# Nanobody mutations against a Paenibacillus HEPN domain-containing protein

Target, possibly a single domain of the protein: MVEIKERLLVLKMHEDVCYSICLYMLQCETMACEAAKAALYNLMKCDSFFVEDSHTKSILLRKESMKCALQLVKLKS

Starting nanobody: QVQLVESGGGLVQAGGSLRLSCAASGSISDLAISGWYRQAPGKQRELVAAILGEGIPGYADSVKGRFTLSRDNAKNTVYLQMNSLKPEDTAVYYCNVFDGRLYWGQGTQVTVSS

This is the structural model for those sequences.
Amino acid sequence: MVEIKERLLVLKMHEDVCYSICLYMLQCETMACEAAKAALYNLMKCDSFFVEDSHTKSILLRKESMKCALQLVKLKS
Amino acid sequence: QVQLVESGGGLVQAGGSLRLSCAASGSISDLAISGWYRQAPGKQRELVAAILGEGIPGYADSVKGRFTLSRDNAKNTVYLQMNSLKPEDTAVYYCNVFDGRLYWGQGTQVTVSS
């Protein structure tokens, strides 16, 4: 199991991409920030994310970012 | 640098169908998010559909069940099949790709008459 300190460092490396995806999809900085926080929170709890290779991490990050952004699009409407 | 060219827009009666194409000038990464946005006069640009690589597409609620996003990797092309069109679907439709940089097409007009 990857320790919390290491998990936070890994997630910090991916924050900008996560936010960029959410901003692109939501076109709203406030909502993008909310969706990005939700995505990073969910990934923090996903043990398998932290042991995957770099390519798989990138896919999982992008999938989670899109999912959280789409959930907020539904609430916006 | 990736250039995106949309085609397939036009005028169609309500209930009709159109298929939009977005051809990319170069390879699109399997980590890229490809999608379609639309902007009606006086409104903000809104998400229609998006897909990560060759994954499962996501759709806005307003188009779910009527629109289908697909990708042809051999042609570096993303399609939006639009069925059961309504007048409220009238907009300029923009293709985009995000792979660290955001690329937009110039847009194609879709007009749905009642």

The site was a largely helical surface, with target I21, Y24, M25 and M66 offering nonpolar area and R62, K63 and K74 carrying positive charge. The starting nanobody met it with all three CDRs and part of its framework. Residues are numbered sequentially along each chain, without an antibody numbering scheme, and all mutations are in the binder. Every structure and outcome described here was computed rather than measured.

## I56L + P57A

Neither CDR2 residue had a lasting contact with the target. The mutant ranked better than the starting design and became the current lead. L56 lay against target K63 and M66, while A57 grazed M66. Leucine's shape may have suited this patch, or removing proline may have freed the loop to approach it.

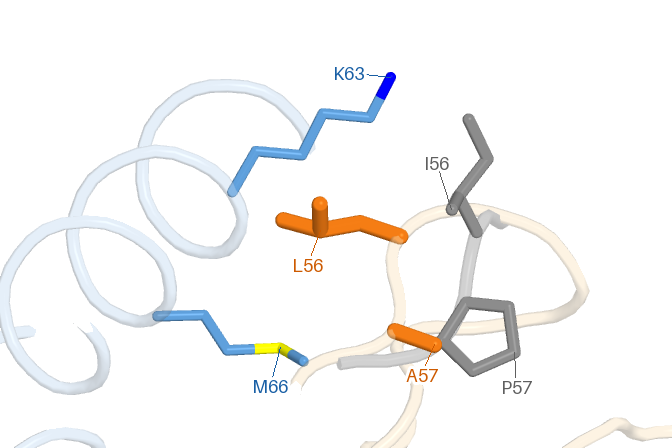
I56L + P57A beside target K63 and M66, with old side chains in gray, new ones in orange and target residues in blue. In every panel, a dashed line is a polar contact in that particular model; only those that persist from model to model count as bonds in the text.

## L31G + F98D

L31 in CDR1 rested on target H55, S58, I59 and R62, and F98 in CDR3 covered target S20, I21 and Y24. The predicted effect was strongly negative, and the binder could not be placed reliably. Two hydrophobic side chains went at once, and aspartate probably fitted poorly beside target I21.

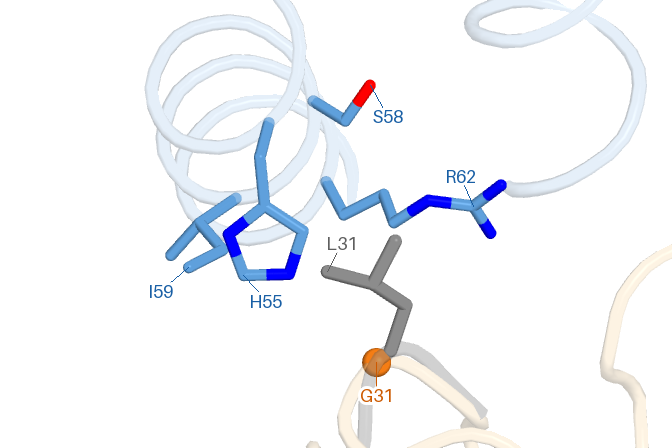
L31G near target H55, S58, I59 and R62, with the mutant superimposed on the earlier pose.

## G35L + I51V

G35 in CDR1 brushed target Y24, and I51 in CDR2 brushed target M66. The modelled interface deteriorated. V51 stayed marginal, L35 grazed target M25, and framework L47 gained contact with M25. However, binder I33 and Y37 lost their packing against target Y24, and N96 lost its hydrogen bond to it. Bulk at position 35 may have displaced the tyrosine from its partners.

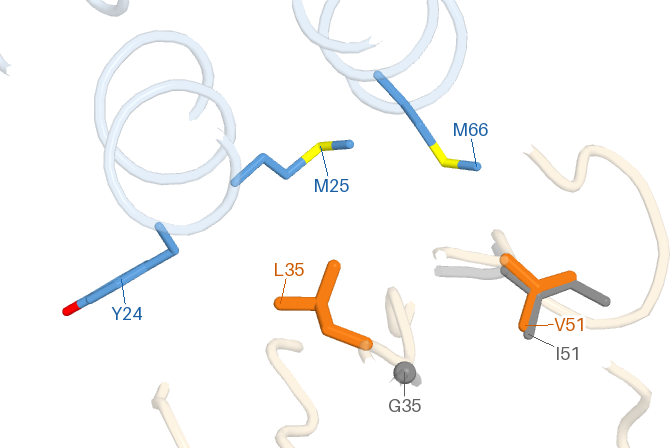
G35L + I51V with target Y24, M25 and M66.

## I33P + S34P

In CDR1, I33 contacted target I21, Y24 and M66, while S34 only skimmed Y24. This mutant was predicted to bind far more weakly, with no dependable pose. Consecutive prolines restrict the backbone and remove two amide hydrogens, which probably distorted this stretch.

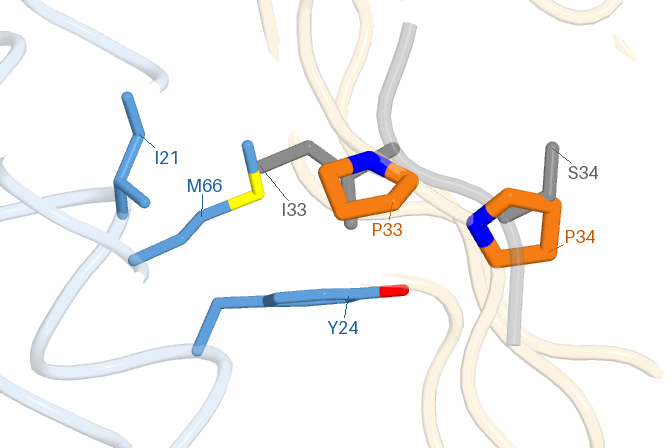
I33P + S34P with target I21, Y24 and M66.

## L52A + N96K

L52 in CDR2 leaned on target R62 and K63, and N96 in CDR3 both touched and hydrogen-bonded to target Y24. The pair ranked far worse than the current lead, and its placement was uncertain. Alanine may have left a gap, and lysine may have brought a charge into a sheltered spot.

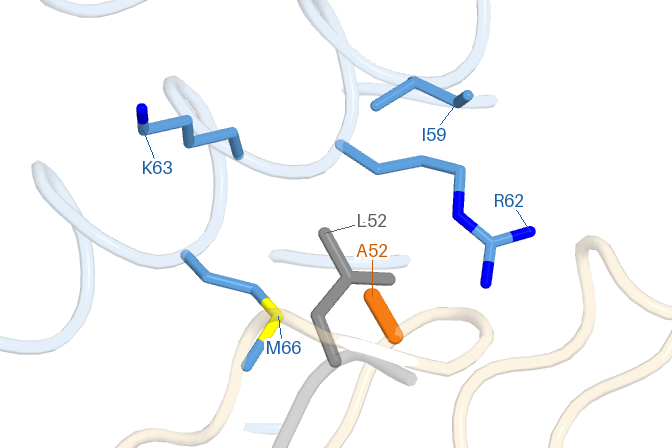
L52A with target I59, R62, K63 and M66.

## I33V + L102S

I33 sat against target I21, Y24 and M66, and L102 in CDR3 against Y24. These mutations were expected to hurt. No reliable pose emerged, but both trimmed nonpolar surface around the target tyrosine, a plausible cost.

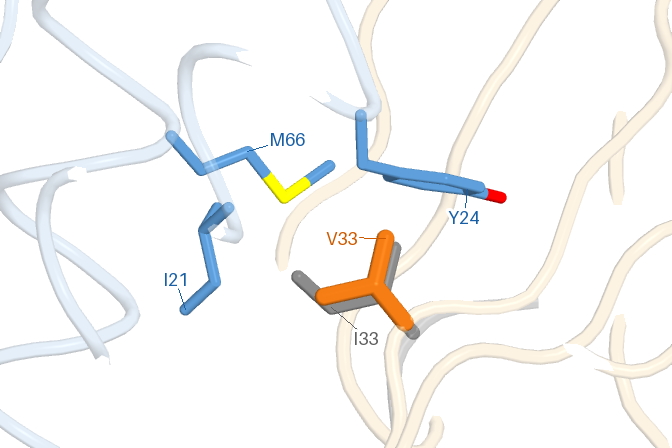
I33V with target I21, Y24 and M66.

## L31P + N96D

L31 touched target H55, S58, I59 and R62, while N96 engaged target Y24. Predicted binding was much weaker, and the complex could not be modelled with confidence. Proline could have bent CDR1, and aspartate, although shaped like asparagine, is costly to bury.

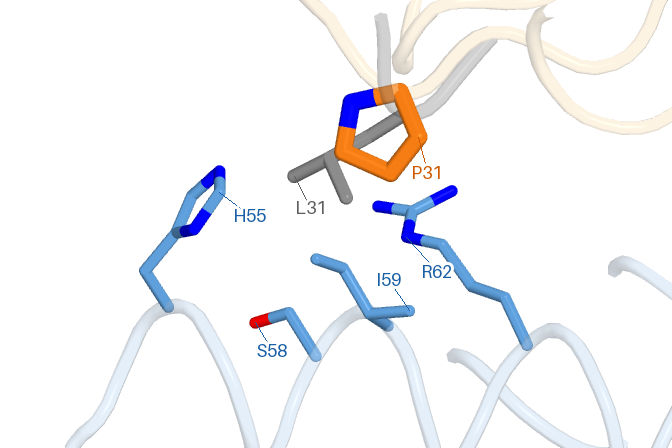
L31P by target H55, S58, I59 and R62, with the mutant overlaid on the earlier pose.

## D30S + F98Y

D30 in CDR1 by now only grazed target H55, and F98 lay over target S20, I21 and Y24. The mutant ranked worse. S30 made no steady contact, whereas Y98 kept all three partners. Binder I33 gained a backbone hydrogen bond to target Y24 but lost M66, L31 lost target S58, and Y37 lost its packing against Y24. This suggested a small shift that cost more than it returned.

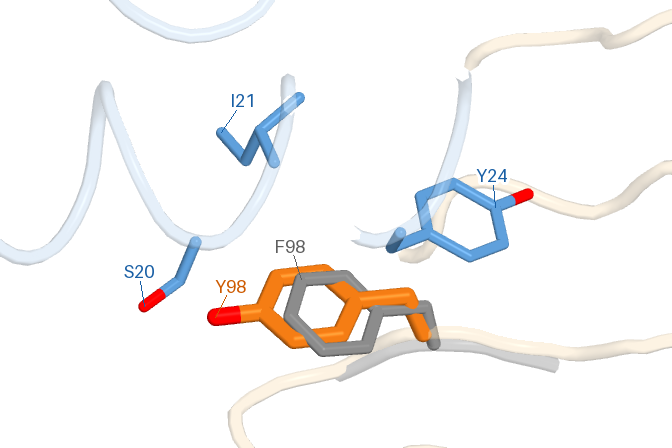
F98Y with target S20, I21 and Y24.

## L31H + F98V

L31 lay along target H55, S58, I59 and R62, and F98 along target S20, I21 and Y24. The predicted effect was negative, with the binding pose left uncertain. Histidine is more polar than leucine and valine has less reach than phenylalanine, so either might have loosened the fit.

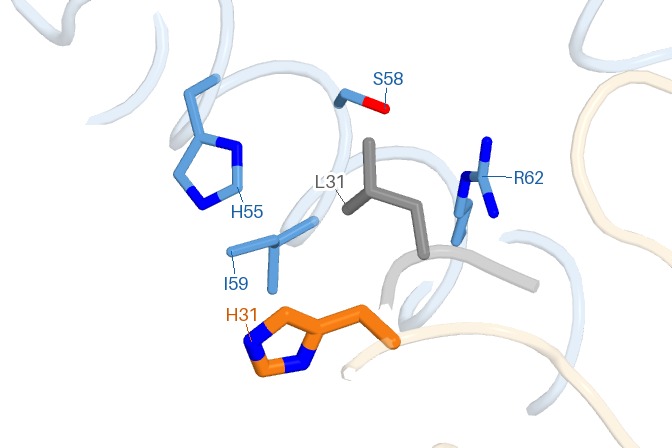
L31H with target H55, S58, I59 and R62.

## S34M + F98K

S34 was at the fringe of target Y24, while F98 contacted S20, I21 and Y24 on the target. The modelled interface improved, making this the current lead. M34 remained peripheral, and K98 lay against Y24 alone. Elsewhere, binder G35 gained a backbone hydrogen bond to target Y24, A50 met the same tyrosine, and L47 met target M25, while L31 left target H55, I59 and S58. The binder seemed to have settled more closely around Y24, though neither mutation could be credited alone.

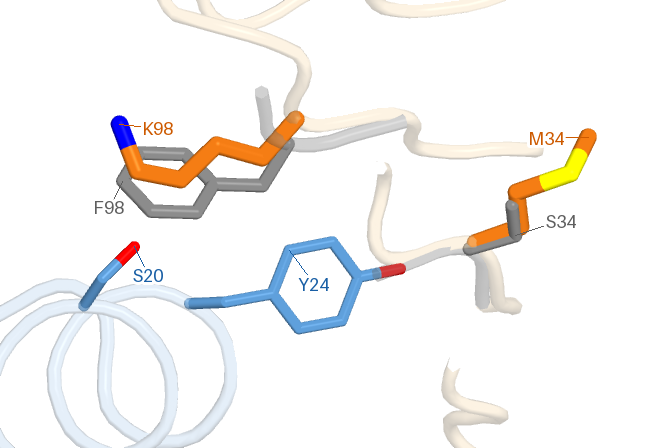
S34M + F98K with target S20 and Y24, the old binder superimposed on the new pose.

## I33F + K98M

I33 touched target I21 and Y24, and K98 touched Y24. The mutant was predicted to bind more weakly. F33 additionally reached target R62 and M66, M98 added target S20, and binder L31 regained its former partners. Yet the G35 hydrogen bond and A50 contact with target Y24 disappeared, as did the contact between binder L52 and target M66. The close seating around Y24 apparently mattered more than a wider footprint.

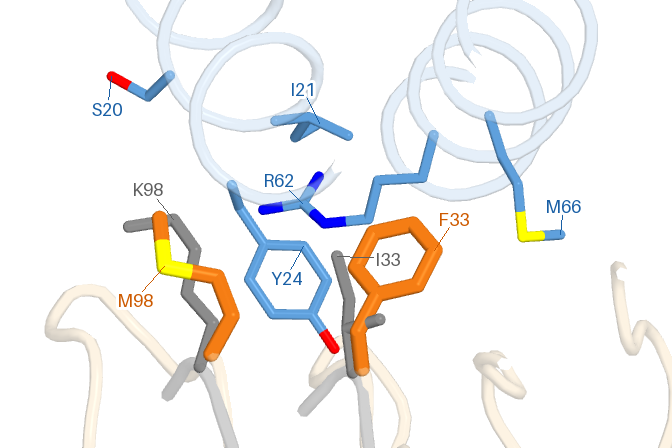
I33F + K98M with target S20, I21, Y24, R62 and M66, the old binder overlaid on the new pose.

## I28L + E54D

I28 in CDR1 had no persistent target contact, while E54 in CDR2 formed a salt bridge with target R62. The predicted effect was positive, and both mutations joined the current lead. L28 stayed off the interface, D54 kept the bridge, and binder L56 gained contact with R62. The shorter acid may have drawn CDR2 closer, although an indirect effect of L28 could not be excluded.

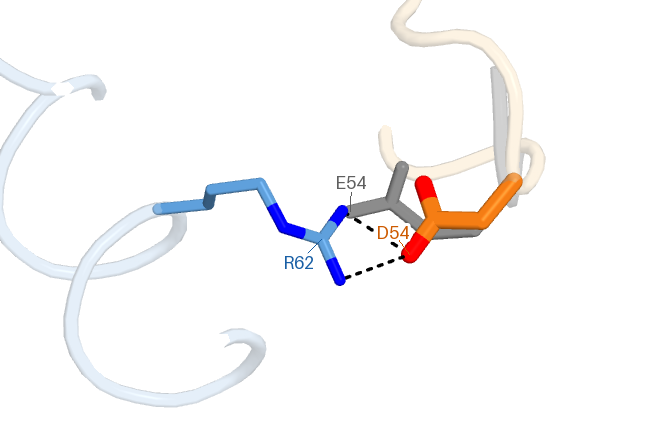
E54D with target R62.

## L52W + Y59R

L52 now nestled among target I21, R62 and M66, while Y59 in CDR2 skimmed target L70. This mutant ranked far worse. Both new residues kept those partners, and binder N96 and L102 gained interactions with target Y24. However, binder I33 lost target I21, A50 lost Y24, and Y37 lost a hydrogen bond to target Q27. Tryptophan may have wedged the surfaces apart, and arginine added positive charge near an already basic helix.

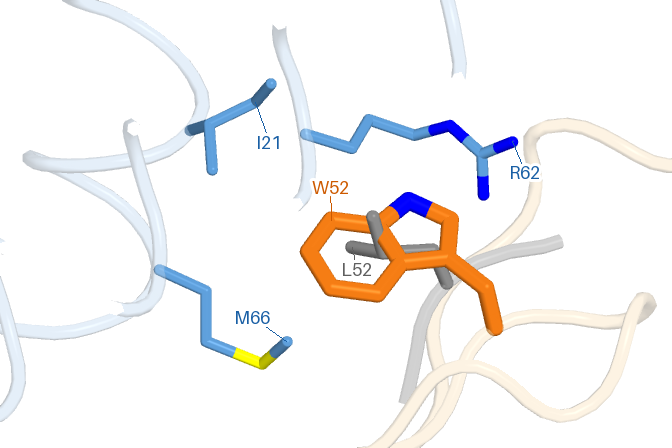
L52W with target I21, R62 and M66.

## L52N + Y59F

The same two residues were changed, L52 against target I21, R62 and M66 and Y59 at the edge of target L70. The pair was expected to hurt badly and gave no trustworthy pose. Y59F removed only a hydroxyl, so a polar amide in the largely nonpolar surroundings of position 52 was the likelier cause.

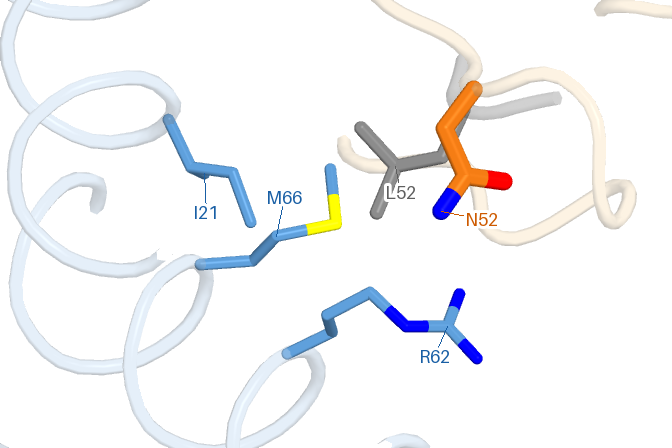
L52N by target I21, R62 and M66, with the mutant superimposed on the earlier pose.

## G35M + K98W

G35 hydrogen-bonded through the backbone to target Y24, and K98 rested against that residue. The modelled interface deteriorated sharply, leaving no reliable placement. Both replacements were larger and probably crowded the tyrosine.

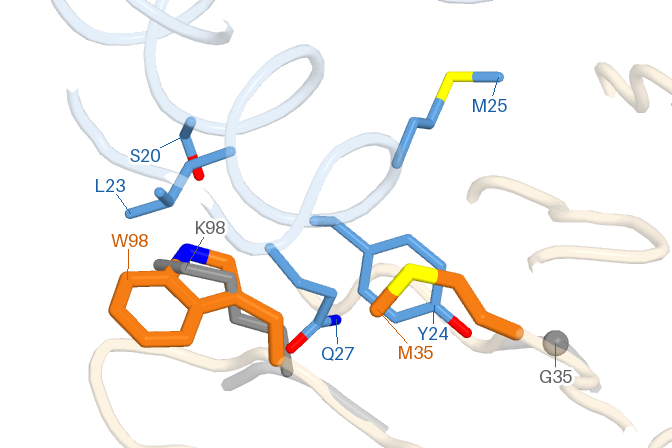
G35M + K98W by target S20, L23, Y24, M25 and Q27, with the mutant overlaid on the earlier pose.

## L52I + D54L

L52 contacted target I21, R62 and M66, and D54 paired with the charge of R62. Binding was predicted to be far weaker, and the pose was unresolved. Leucine cannot form the salt bridge, and isoleucine's branching near the backbone may have spoiled the neighbouring fit.

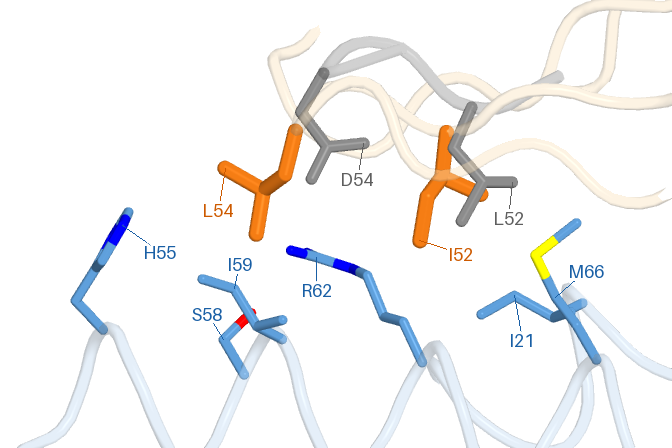
L52I + D54L with target I21, H55, S58, I59, R62 and M66.

## G35D + G58A

G35 made its backbone hydrogen bond to target Y24, while G58 in CDR2 lightly touched target M66 and L70. The predicted effect was severely negative, with no convincing pose. Both glycines may have marked tight spaces, and aspartate would also have put a charge beside target Y24.

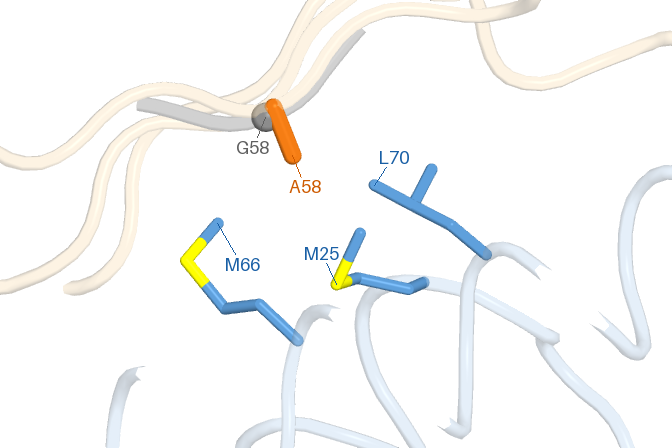
G58A near target M25, M66 and L70, with the mutant superimposed on the earlier pose.

## I33L + L102M

I33 lay against target I21 and Y24, and L102 only brushed target Y24 and Q27. The mutant ranked far worse than the current lead. L33 retained both partners and M102 made firmer contact with Y24, so the contacts did not explain the drop.

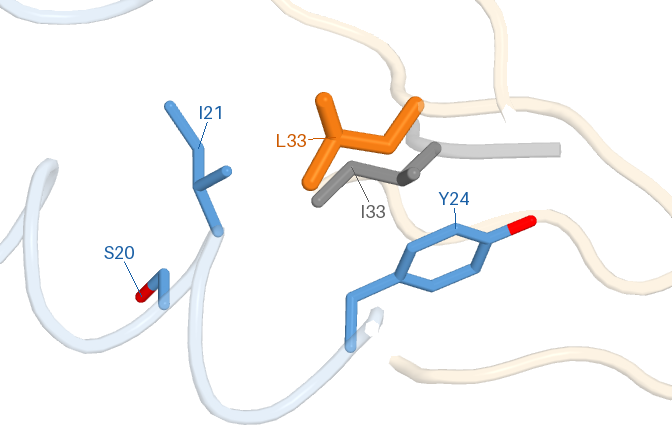
I33L with target S20, I21 and Y24.

## N96L + D99N

N96 touched target Y24, hydrogen-bonded to it through the backbone, and also bonded to target Q27. D99 in CDR3 had no stable contact. The mutant was predicted to bind more tightly, and both mutations were kept. L96 preserved both interactions with Y24, N99 stayed clear of the target, and the hydrogen bonds from binder positions 96 and 37 to Q27 were lost. A nonpolar neighbour may have suited the tyrosine ring better, though removing the charge at 99 could also have contributed.

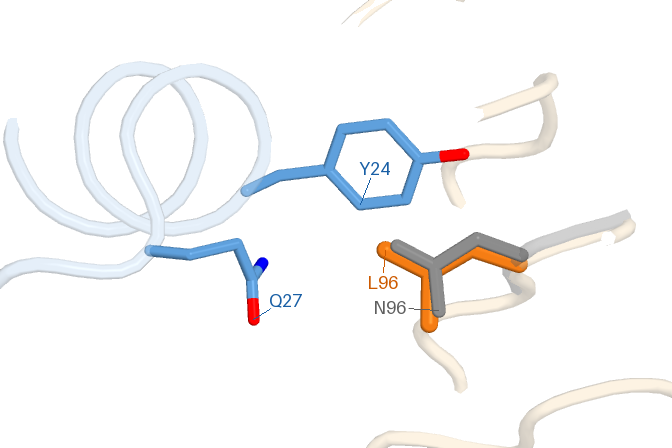
N96L with target Y24 and Q27.

## The final design

That mutant was the best overall, carrying I28L + S34M + E54D + I56L + P57A + N96L + F98K + D99N. It ranked far better than the start, and its interface was predicted with confidence.

Final nanobody: QVQLVESGGGLVQAGGSLRLSCAASGSLSDLAIMGWYRQAPGKQRELVAAILGDGLAGYADSVKGRFTLSRDNAKNTVYLQMNSLKPEDTAVYYCLVKNGRLYWGQGTQVTVSS

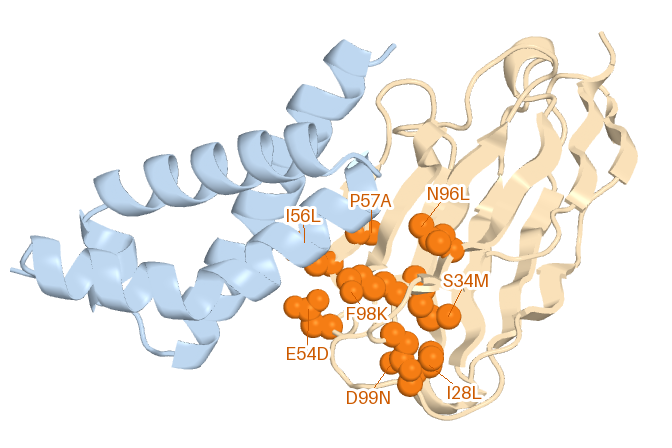
The final complex, with the target in pale blue, the binder in pale orange and side chains differing from the start as orange spheres.

## What this target wants from a binder

Above all, the predictions favored a close fit around target Y24. Binder I33, A50, L96 and K98 supplied nonpolar contact, the lysine presumably through its carbon chain, while G35, Y37 and L96 made hydrogen bonds involving backbone atoms. Framework L47 covered neighbouring target M25.

They also favored leucines at binder positions 52 and 56, against the patch formed by target I21, R62, K63 and M66. Acidic side chains complemented the basic residues, with binder D54 bridging to target R62 and D61 to K74. Contacts with target H55, S58 and I59 and hydrogen bonds to Q27 appeared dispensable.

The predictions argued against adding a side chain at binder position 35, replacing I33 or L52 even conservatively, putting a charge at 96, removing the acid at 54, or introducing prolines into CDR1. Because every mutation was tested in a pair, these preferences remained inferences, best supported at positions 33, 35 and 52, where several different replacements all ranked worse.